The target is 2-amino-4-hydroxy-6-hydroxymethyldihydropteridine diphosphokinase: MIKTYIGVGTNIEREQHARVAYQELQKLGCDLCVSPIYECEPIGFSSQNFYNFVISFSTKLSLEELSHHLREIEFQWGREENAQKYQDRTLDLDIVLFGECISPQKPELPRSDIYKYPFVTKPLYDLEPQLVIPGDGRTIADIWQAMQPVDSLKPVSFSL

The starting design is an 89-residue minibinder: MSELEREIERLVEKYASYSEEERERGGRRYRYVDFEPRLRALGVIARELKERFGGEYTDEEIARVLYKYFRWLFDDFDEFFEAFEERGR

A model of the two together, with the target as the first chain:
């Protein structure tokens, strides 16, 4: 069993797609834990705000198998079928960490977003503040502390 | 299932490899995984399929069938098709 952390993002029918992420990921492993959900502004375009959070679970899947399943879930839930004239509908499922795995290319692990975006770092911090980042040696708490101050995240009362 | 689909399944299985090694640093063990061999395999598979089926199908038609076996590595079909063309030269 390998413990993995999946970043979830959605900005269309956000409660529905957050529930879909939970339900689909539950099929891939055991011991699921869900971080607090945060609302944040979309990067690079004007649209509805995102819900972002992290789900962790233990899996017997290989990195390749997990990557396949996540991409298939994204396609099932509108990766190509949600295109509309004025907006895209998305469910983004990204592997943030996969045990002690280091992957220098797709999927990049540890995912560089851990260092860049509070909407990835904070949910991860909520679940595992003392987790040591593979290859880096710092904890998530160290990374989160170095990011401060952060005021871009708004906790959402919706829960799964 | 079409002859193209059967051949794609055979080729994908034949060339299913990646590199993985364990390294130790600071008393911790890390697993390094590299999927570049999958991208090289895409090139080999693309060339074989174009040679065998290019008289019946366009490159895009072949790539569309192949895509479901590689879409876990690519952002979208356009990115995949570019790699299919480039590596399958």
């Amino acid at each position: 069993m390998i413990k993995t952390y999946i970043g979830v993002g959605t900005n269309i029918e956000r409660e529905q797609h957050a529930r879909v992420a939970y339900q689909e990921l539950q099929k891939l492993g055991c011991d699921l834990c869900v971080s607090p959900i945060y609302e944040c502004e979309p990067i690079g375009f004007s649209s509805q705000n995102f819900y972002n959070f992290v789900i962790s679970f233990s899996t017997k899947l290989s990195l390749e198998e997990l990557s396949h399943h996540l991409r298939e879930i994204e396609f099932q839930w509108g990766r190509e079928e949600n295109a509309q004239k004025y907006q895209d509908r998305t469910l983004d499922l990204d592997i943030v960490l996969f045990g002690e795995c280091i992957s220098p290319q797709k999927p990049e692990l540890p995912r560089s977003d851990i260092y860049k975006y509070p909407f990835v770092t904070k949910p991860l911090y909520d679940l595992e503040p003392q987790l040591v980042i593979p290859g880096d040696g710092r904890t998530i708490a160290d990374i989160w502390q170095a990011m401060q101050p952060v005021d871009s995240l708004k906790p959402v009362s919706f829960s799964l | 299932m079409s002859e193209l689909e059967r051949e794609i399944e055979r080729l994908v299985e034949k060339y299913a490899s990646y590199s993985e090694e364990e390294r130790e640093r600071g008393g911790r063990r890390y697993r390094y995984v590299d999927f570049e061999p999958r991208l090289r395999a895409l090139g080999v598979i693309a060339r074989e399929l174009k040679e065998r089926f290019g008289g019946e199908y366009t490159d895009e038609e072949i790539a569309r069938v192949l895509y479901k076996y590689f879409r876990w590595l690519f952002d979208d079909f356009d990115e995949f098709f570019e790699a299919f063309e480039e590596r399958g030269r």

The site on the target combines a helical face, from Leu63 to Phe75, with loops that include Glu100 to Pro107 and Val132 to Gly135. The binder's second strand runs along the first of these loops, while its second and third helices meet the helical face. All structures and changes in binding described here come from computation, not measurement. Each design is made from the running best, initially the starting design, and compared with it.

## Design 1

What would you expect tyrosine 30 to histidine, with arginine 31 to alanine, to do to binding?

Result: They are predicted to weaken it. On the binder's second strand, Tyr30 rests against target Glu100, Ile102, Pro134 and Gly135, whereas the smaller His30 finds no lasting contact. Ala31 keeps a backbone hydrogen bond to target Ile102 but loses the one to Glu100. Either loss could matter, and neither mutation is kept.

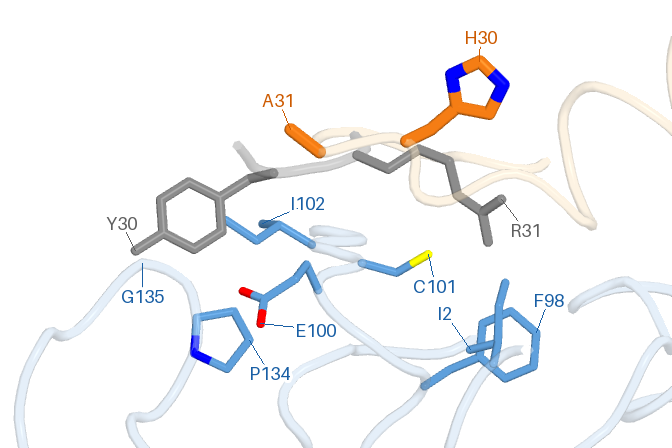
Tyrosine 30 to histidine and arginine 31 to alanine, with old side chains gray, new ones orange, and target residues, including Glu100, Ile102 and Pro134, blue. Throughout, dashed lines are the polar contacts of just the one model drawn; some don't hold up in repeat predictions, and the text doesn't count them.

## Design 2

Does tyrosine 18 to phenylalanine, with arginine 38 to glycine, hurt binding?

Result: Yes, predicted binding suffers greatly. Binder Tyr18, in a loop, only grazes target Glu64, while Arg38, in the second helix, forms a salt bridge with it. The variant cannot be placed reliably on the target. Glycine removes the charge and may also loosen the helix.

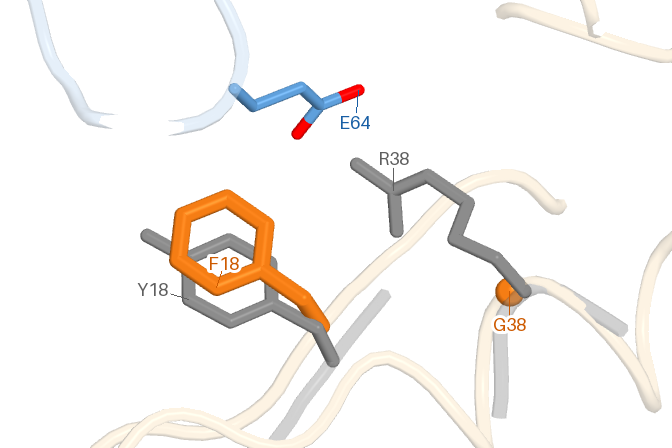
Tyrosine 18 to phenylalanine and arginine 38 to glycine, beside target Glu64.

## Design 3

How do arginine 28 to lysine and glutamate 36 to tyrosine affect binding strength?

Result: Predicted strength falls sharply. Binder Arg28, on the second strand, leans on target Val132, and Glu36, in the second helix, just reaches target Gln105. No convincing complex emerges for the variant, and these modest contacts do not explain so large a loss.

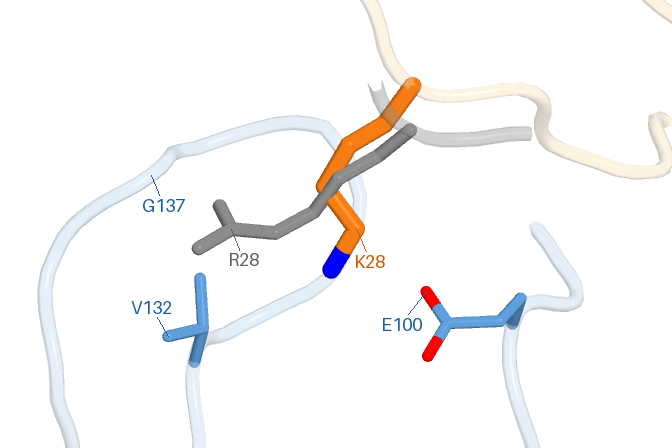
Arginine 28 to lysine, near target Glu100, Val132 and Gly137.

## Design 4

Is binding preserved with tyrosine 18 to arginine and aspartate 75 to asparagine?

Result: No, it is predicted to be reduced. Binder loop residue Asp75 forms a salt bridge with target Lys106 and a backbone hydrogen bond to target Arg79. Neutral Asn75 makes neither, only brushing target Arg71, and binder Arg18 has no stable partner. The lost charge pair is a plausible contributor.

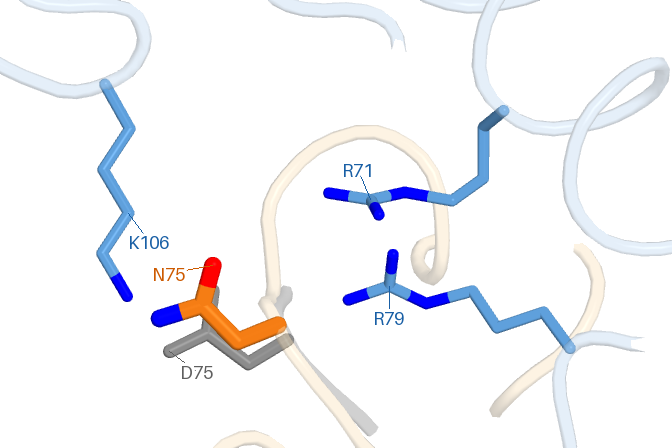
Aspartate 75 to asparagine, with target Arg71, Arg79 and Lys106.

## Design 5

What do you expect from arginine 31 to asparagine, with phenylalanine 35 to glutamate?

Result: Much weaker binding is predicted. Binder Arg31 pairs with the target's backbone, and Phe35, in the second helix, sits against target Leu63, Glu64 and Pro107. The variant's position is uncertain, but glutamate would bring a negative charge to a partly hydrophobic patch that already has one.

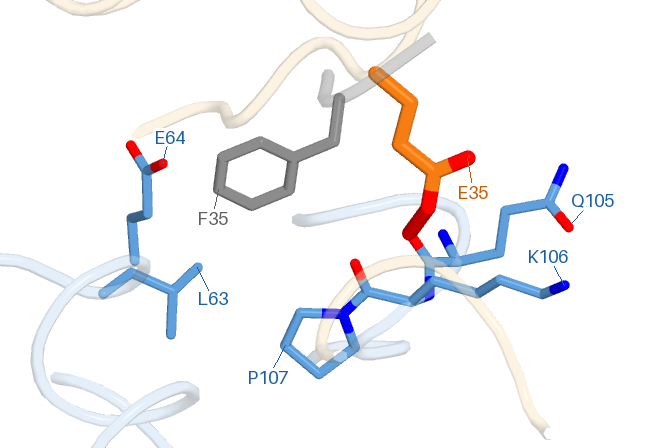
Phenylalanine 35 to glutamate, among target Leu63, Glu64 and Pro107.

## Design 6

Does arginine 38 to alanine, with tryptophan 72 to phenylalanine, hurt binding?

Result: Yes, it hurts predicted binding. Binder Ala38 cannot form the salt bridge to target Glu64. In the third helix, Phe72 still covers target Glu64, Ser67 and His68, but it lacks tryptophan's ring nitrogen and loses the hydrogen bond to His68. Binder Leu73 and Phe74 also lose their respective contacts with target Lys106 and Arg71.

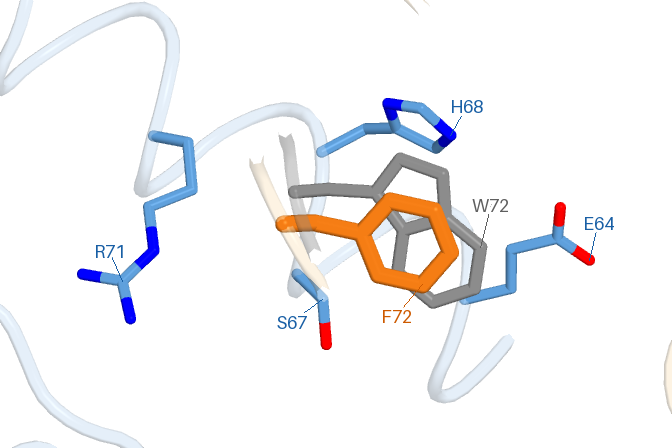
Tryptophan 72 to phenylalanine, facing target Glu64, Ser67 and His68.

## Design 7

Can you identify the impact of arginine 38 to leucine and tryptophan 72 to tyrosine?

Result: Computed binding strength decreases. Binder Tyr72 retains the ring's packing and hydrogen bonds to target Glu64 instead of His68, while Leu38 makes no lasting contact. As in design 6, the salt bridge and the tryptophan disappear together, so their effects cannot be separated.

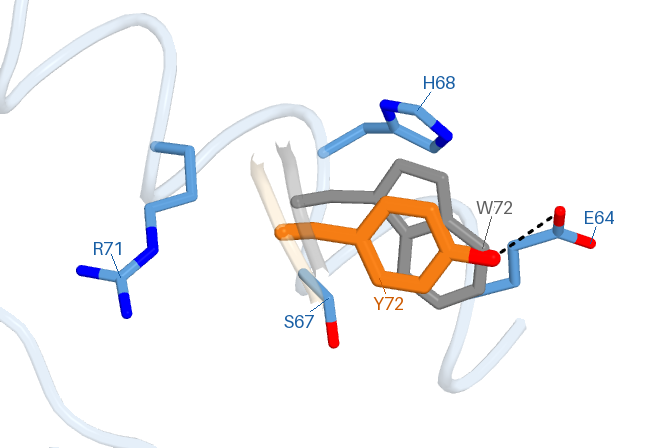
Tryptophan 72 to tyrosine, facing target Glu64, Ser67 and His68.

## Design 8

Does binding survive valine 33 to leucine and glutamate 36 to aspartate?

Result: No, it is predicted to be greatly reduced. Binder Val33, on the second strand, fits against target Leu63 and Cys101 and pairs with the backbone of Ile102, whereas binder Glu36 is peripheral. The variant has no dependable bound arrangement. Leucine's longer reach may disturb the strand pairing, though Asp36 could contribute.

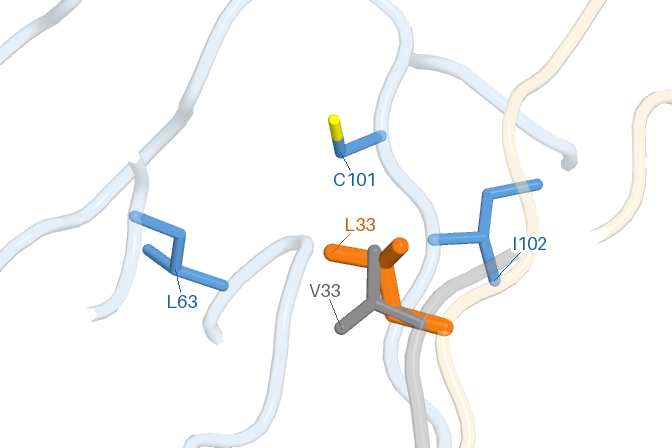
Valine 33 to leucine, beside target Leu63, Cys101 and Ile102.

## Design 9

What, if anything, would tyrosine 30 to arginine and glutamate 36 to histidine do to binding?

Result: They are expected to weaken it severely. The model cannot settle where this variant sits. A flexible, charged arginine probably replaces the binder's Tyr30 ring poorly against target Ile102 and Pro134. Still, all three designs that alter binder Glu36 fare badly, so it may matter despite its slight contact.

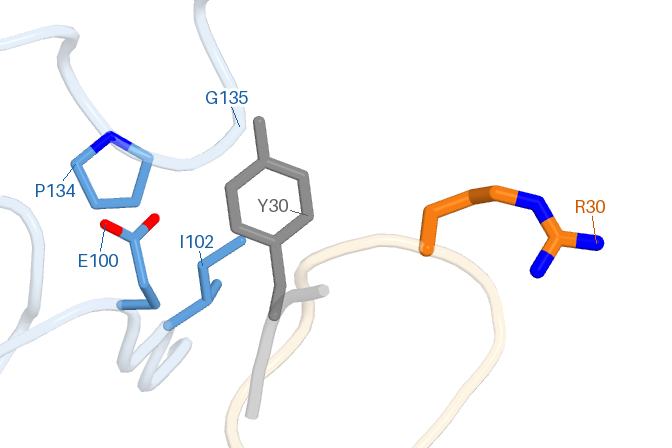
Tyrosine 30 to arginine, laid onto the earlier design's pose, with target Glu100, Ile102, Pro134 and Gly135.

## Design 10

Is binding harmed by aspartate 34 to leucine and tryptophan 72 to histidine?

Result: Yes, the predicted harm is large. Binder Asp34, on the second strand, only skims target Gln105, while Trp72 lies across the target helix. Histidine's smaller ring may cover too little of that face, but there is no trustworthy complex to check this against.

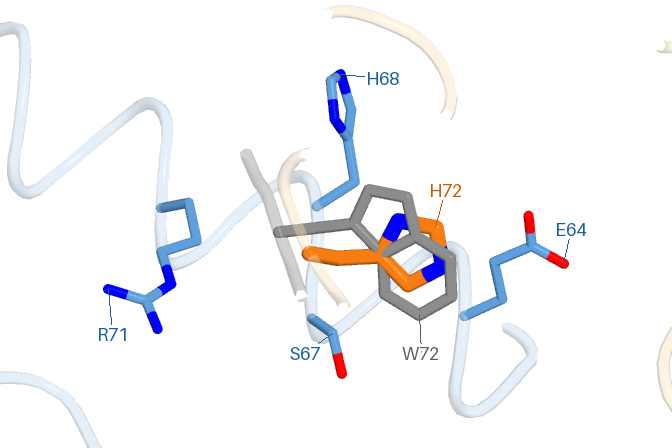
Tryptophan 72 to histidine, near target Glu64, Ser67 and His68.

## Design 11

What is the impact of arginine 25 to valine and arginine 31 to lysine?

Result: Predicted binding strength increases, and this becomes the running best. Binder Lys31 keeps the backbone bonds to target Glu100 and Ile102 and adds packing against Cys101. On the first strand, Val25 gives up arginine's hydrogen bond to the backbone of target Gly135. The added packing or valine's preference for strands could explain the gain.

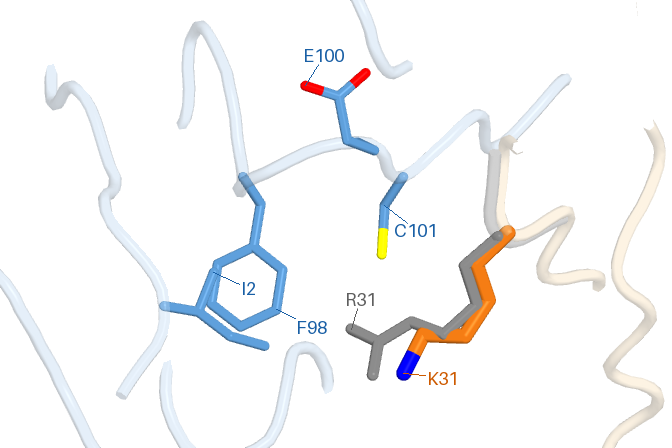
Arginine 31 to lysine, near target Ile2, Phe98, Glu100 and Cys101.

## Design 12

Is binding preserved with tyrosine 30 to histidine and phenylalanine 35 to leucine?

Result: No, modelled binding is much reduced. Both mutations shrink aromatic side chains of the binder, one against target Ile102 and Pro134, the other against target Leu63 and Pro107. The variant cannot be positioned with confidence, perhaps because too little hydrophobic contact remains.

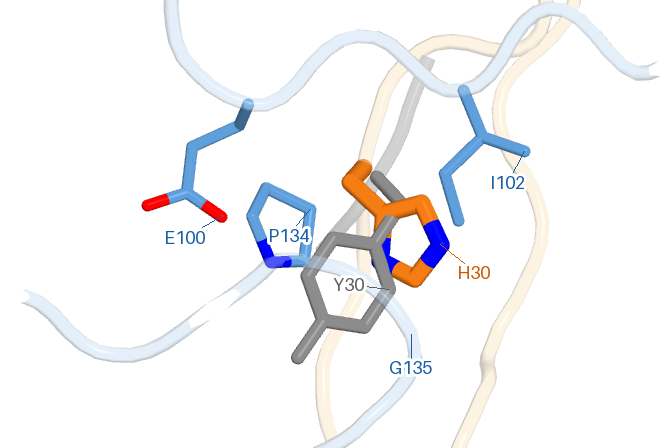
Tyrosine 30 to histidine, beside target Glu100, Ile102, Pro134 and Gly135.

## Design 13

What would you expect lysine 31 to arginine, with arginine 71 to aspartate, to do to binding?

Result: They are predicted to strengthen it, giving a new running best. In the third helix, binder Arg71 has salt bridges to target Glu72 and Glu81 and touches Phe75. Asp71 instead hydrogen bonds to target His68 and lies against target Arg71, keeping the backbone bond to that residue. An acid may suit this spot because it removes a positive charge from beside the target's arginine.

Binder Arg31 keeps the strand pairing but loses the packing against target Cys101. Elsewhere, binder Tyr18, Val33 and Lys68 gain contacts with target Glu64, Ser103 and His68 respectively, while both salt bridges to target Lys106 disappear.

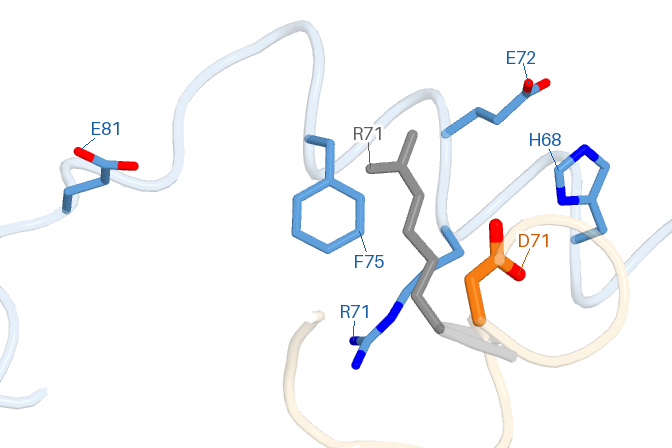
Arginine 71 to aspartate, with target His68, Arg71, Glu72, Phe75 and Glu81.

## Design 14

Does phenylalanine 35 to alanine, with aspartate 75 to threonine, hurt binding?

Result: Yes, predicted binding is far weaker. Binder Ala35 loses the ring's packing against target Leu63, Glu64 and Pro107, making only a backbone hydrogen bond to Gln105. Binder Thr75 keeps its backbone bond to target Arg71 and adds a hydrogen bond to Lys106, so the missing ring seems the likelier cause.

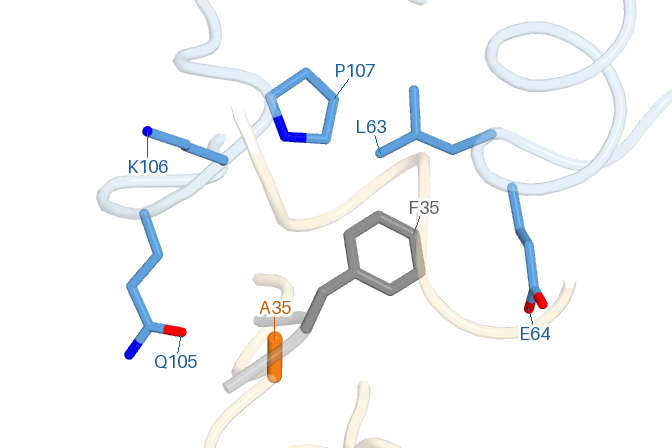
Phenylalanine 35 to alanine, among target Leu63, Glu64, Gln105 and Pro107.

## Design 15

How does binding strength respond to valine 33 to isoleucine and aspartate 76 to tyrosine?

Result: It drops steeply in the prediction. Binder Asp76, in a loop, hardly meets target Arg71, and the variant yields no reliable complex. As with leucine, extra bulk at binder position 33 may fit poorly against target Leu63 and Cys101, although the new tyrosine could also be responsible.

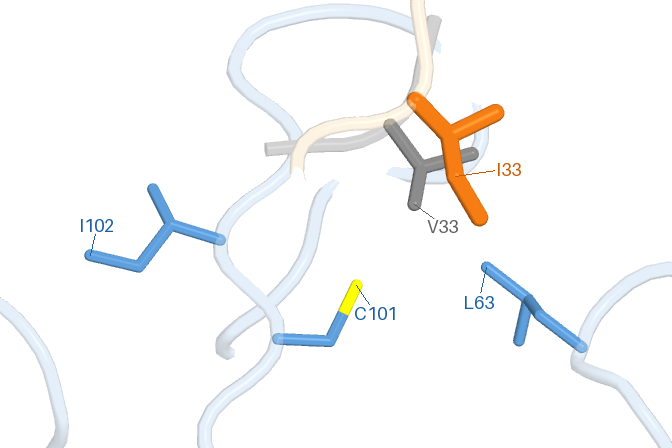
Valine 33 to isoleucine, beside target Leu63, Cys101 and Ile102.

## Design 16

Is binding maintained with valine 33 to threonine and aspartate 71 to arginine?

Result: No, a large reduction is predicted. Binder Thr33 still meets target Leu63 and pairs with Ile102, but loses Cys101 and Ser103. Threonine resembles valine in shape, so its polar hydroxyl may be the difficulty. Restoring binder Arg71 also trades the hydrogen bond to target His68 for contacts with Glu72 and Phe75, and may share the blame.

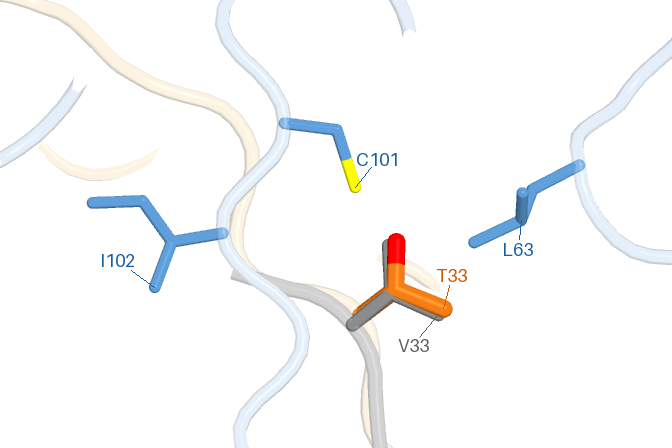
Valine 33 to threonine, beside target Leu63, Cys101 and Ile102.

## Design 17

What, if anything, would tyrosine 32 to methionine and lysine 68 to arginine do to binding?

Result: Essentially nothing, according to the prediction, so the running best stays. On the binder's second strand, Met32 keeps contact with target Ile102 but loses Pro104. In the third helix, Arg68 adds packing and another hydrogen bond to target His68. These changes may cancel, or both may be minor.

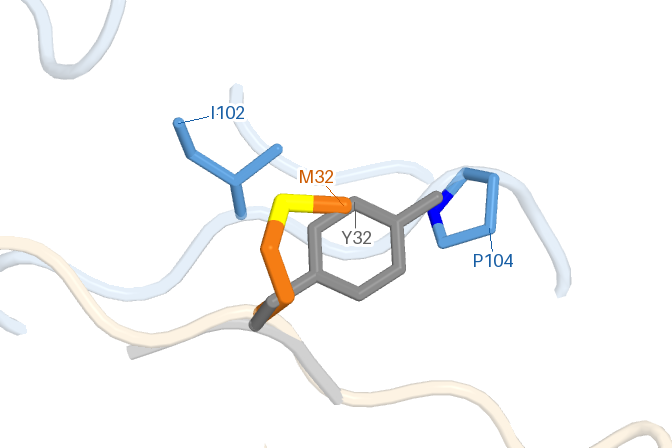
Tyrosine 32 to methionine, next to target Ile102 and Pro104.

## Design 18

Does arginine 31 to tyrosine, with phenylalanine 35 to arginine, hurt binding?

Result: Yes, computed binding is much weaker. Binder Tyr31 preserves the strand pairing and adds packing against target Glu100 and Cys101. Binder Arg35, however, leaves target Leu63, Glu64 and Pro107 for Gln105 and the backbone of Lys106, and binder Val33 also loses Leu63. Uncovering that patch probably outweighs the gains.

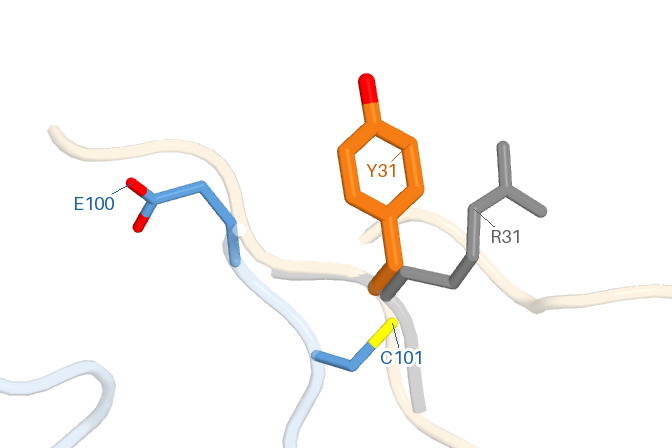
Arginine 31 to tyrosine, beside target Glu100 and Cys101.

## What this target wants

The overall best is design 13: MSELEREIERLVEKYASYSEEEREVGGRRYRYVDFEPRLRALGVIARELKERFGGEYTDEEIARVLYKYFDWLFDDFDEFFEAFEERGR

It carries arginine 25 to valine and arginine 71 to aspartate, with position 31 back at arginine. It is predicted to bind far better than the starting design, and its interface is modelled with confidence.

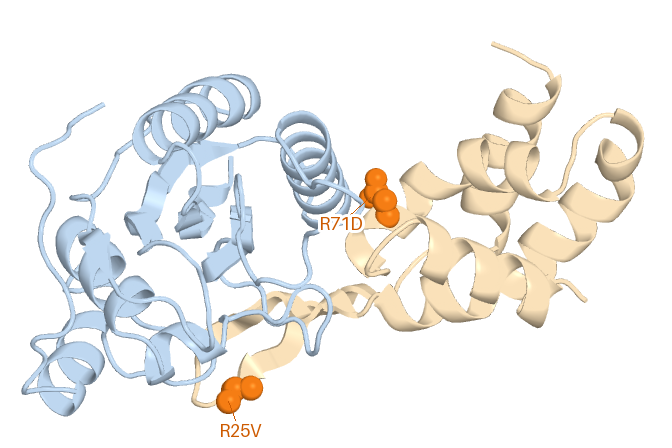
The final complex, with the target pale blue, the binder pale orange, and side chains that differ from the start as orange spheres.

Because the mutations come in pairs, preferences at single positions are inferences. The predictions favor a binder strand whose residues 31 and 33 pair with the backbone of target Glu100 and Ile102. Around that pairing, they favor tyrosine at 30 against target Ile102 and Pro134, a small hydrophobic valine at 33 against target Leu63 and Cys101, and phenylalanine at 35 against target Leu63 and Pro107.

Along the target helix, they favor binder Arg38 opposite target Glu64, the broad ring of binder Trp72 over target Ser67 and His68, and binder Asp71 beside target His68 and Arg71. Binder Val25 belongs to the best design without any lasting target contact. There appears to be room for lysine or arginine at binder positions 31 and 68, and for methionine at 32.

The predictions argue against shrinking or charging the binder's rings at 30 and 35, making 33 larger or polar, putting a smaller ring at 72, or removing the positive charge at 38. They also suggest caution with binder Glu36. Extra contacts nearby do not appear to make up for lost packing around target Leu63.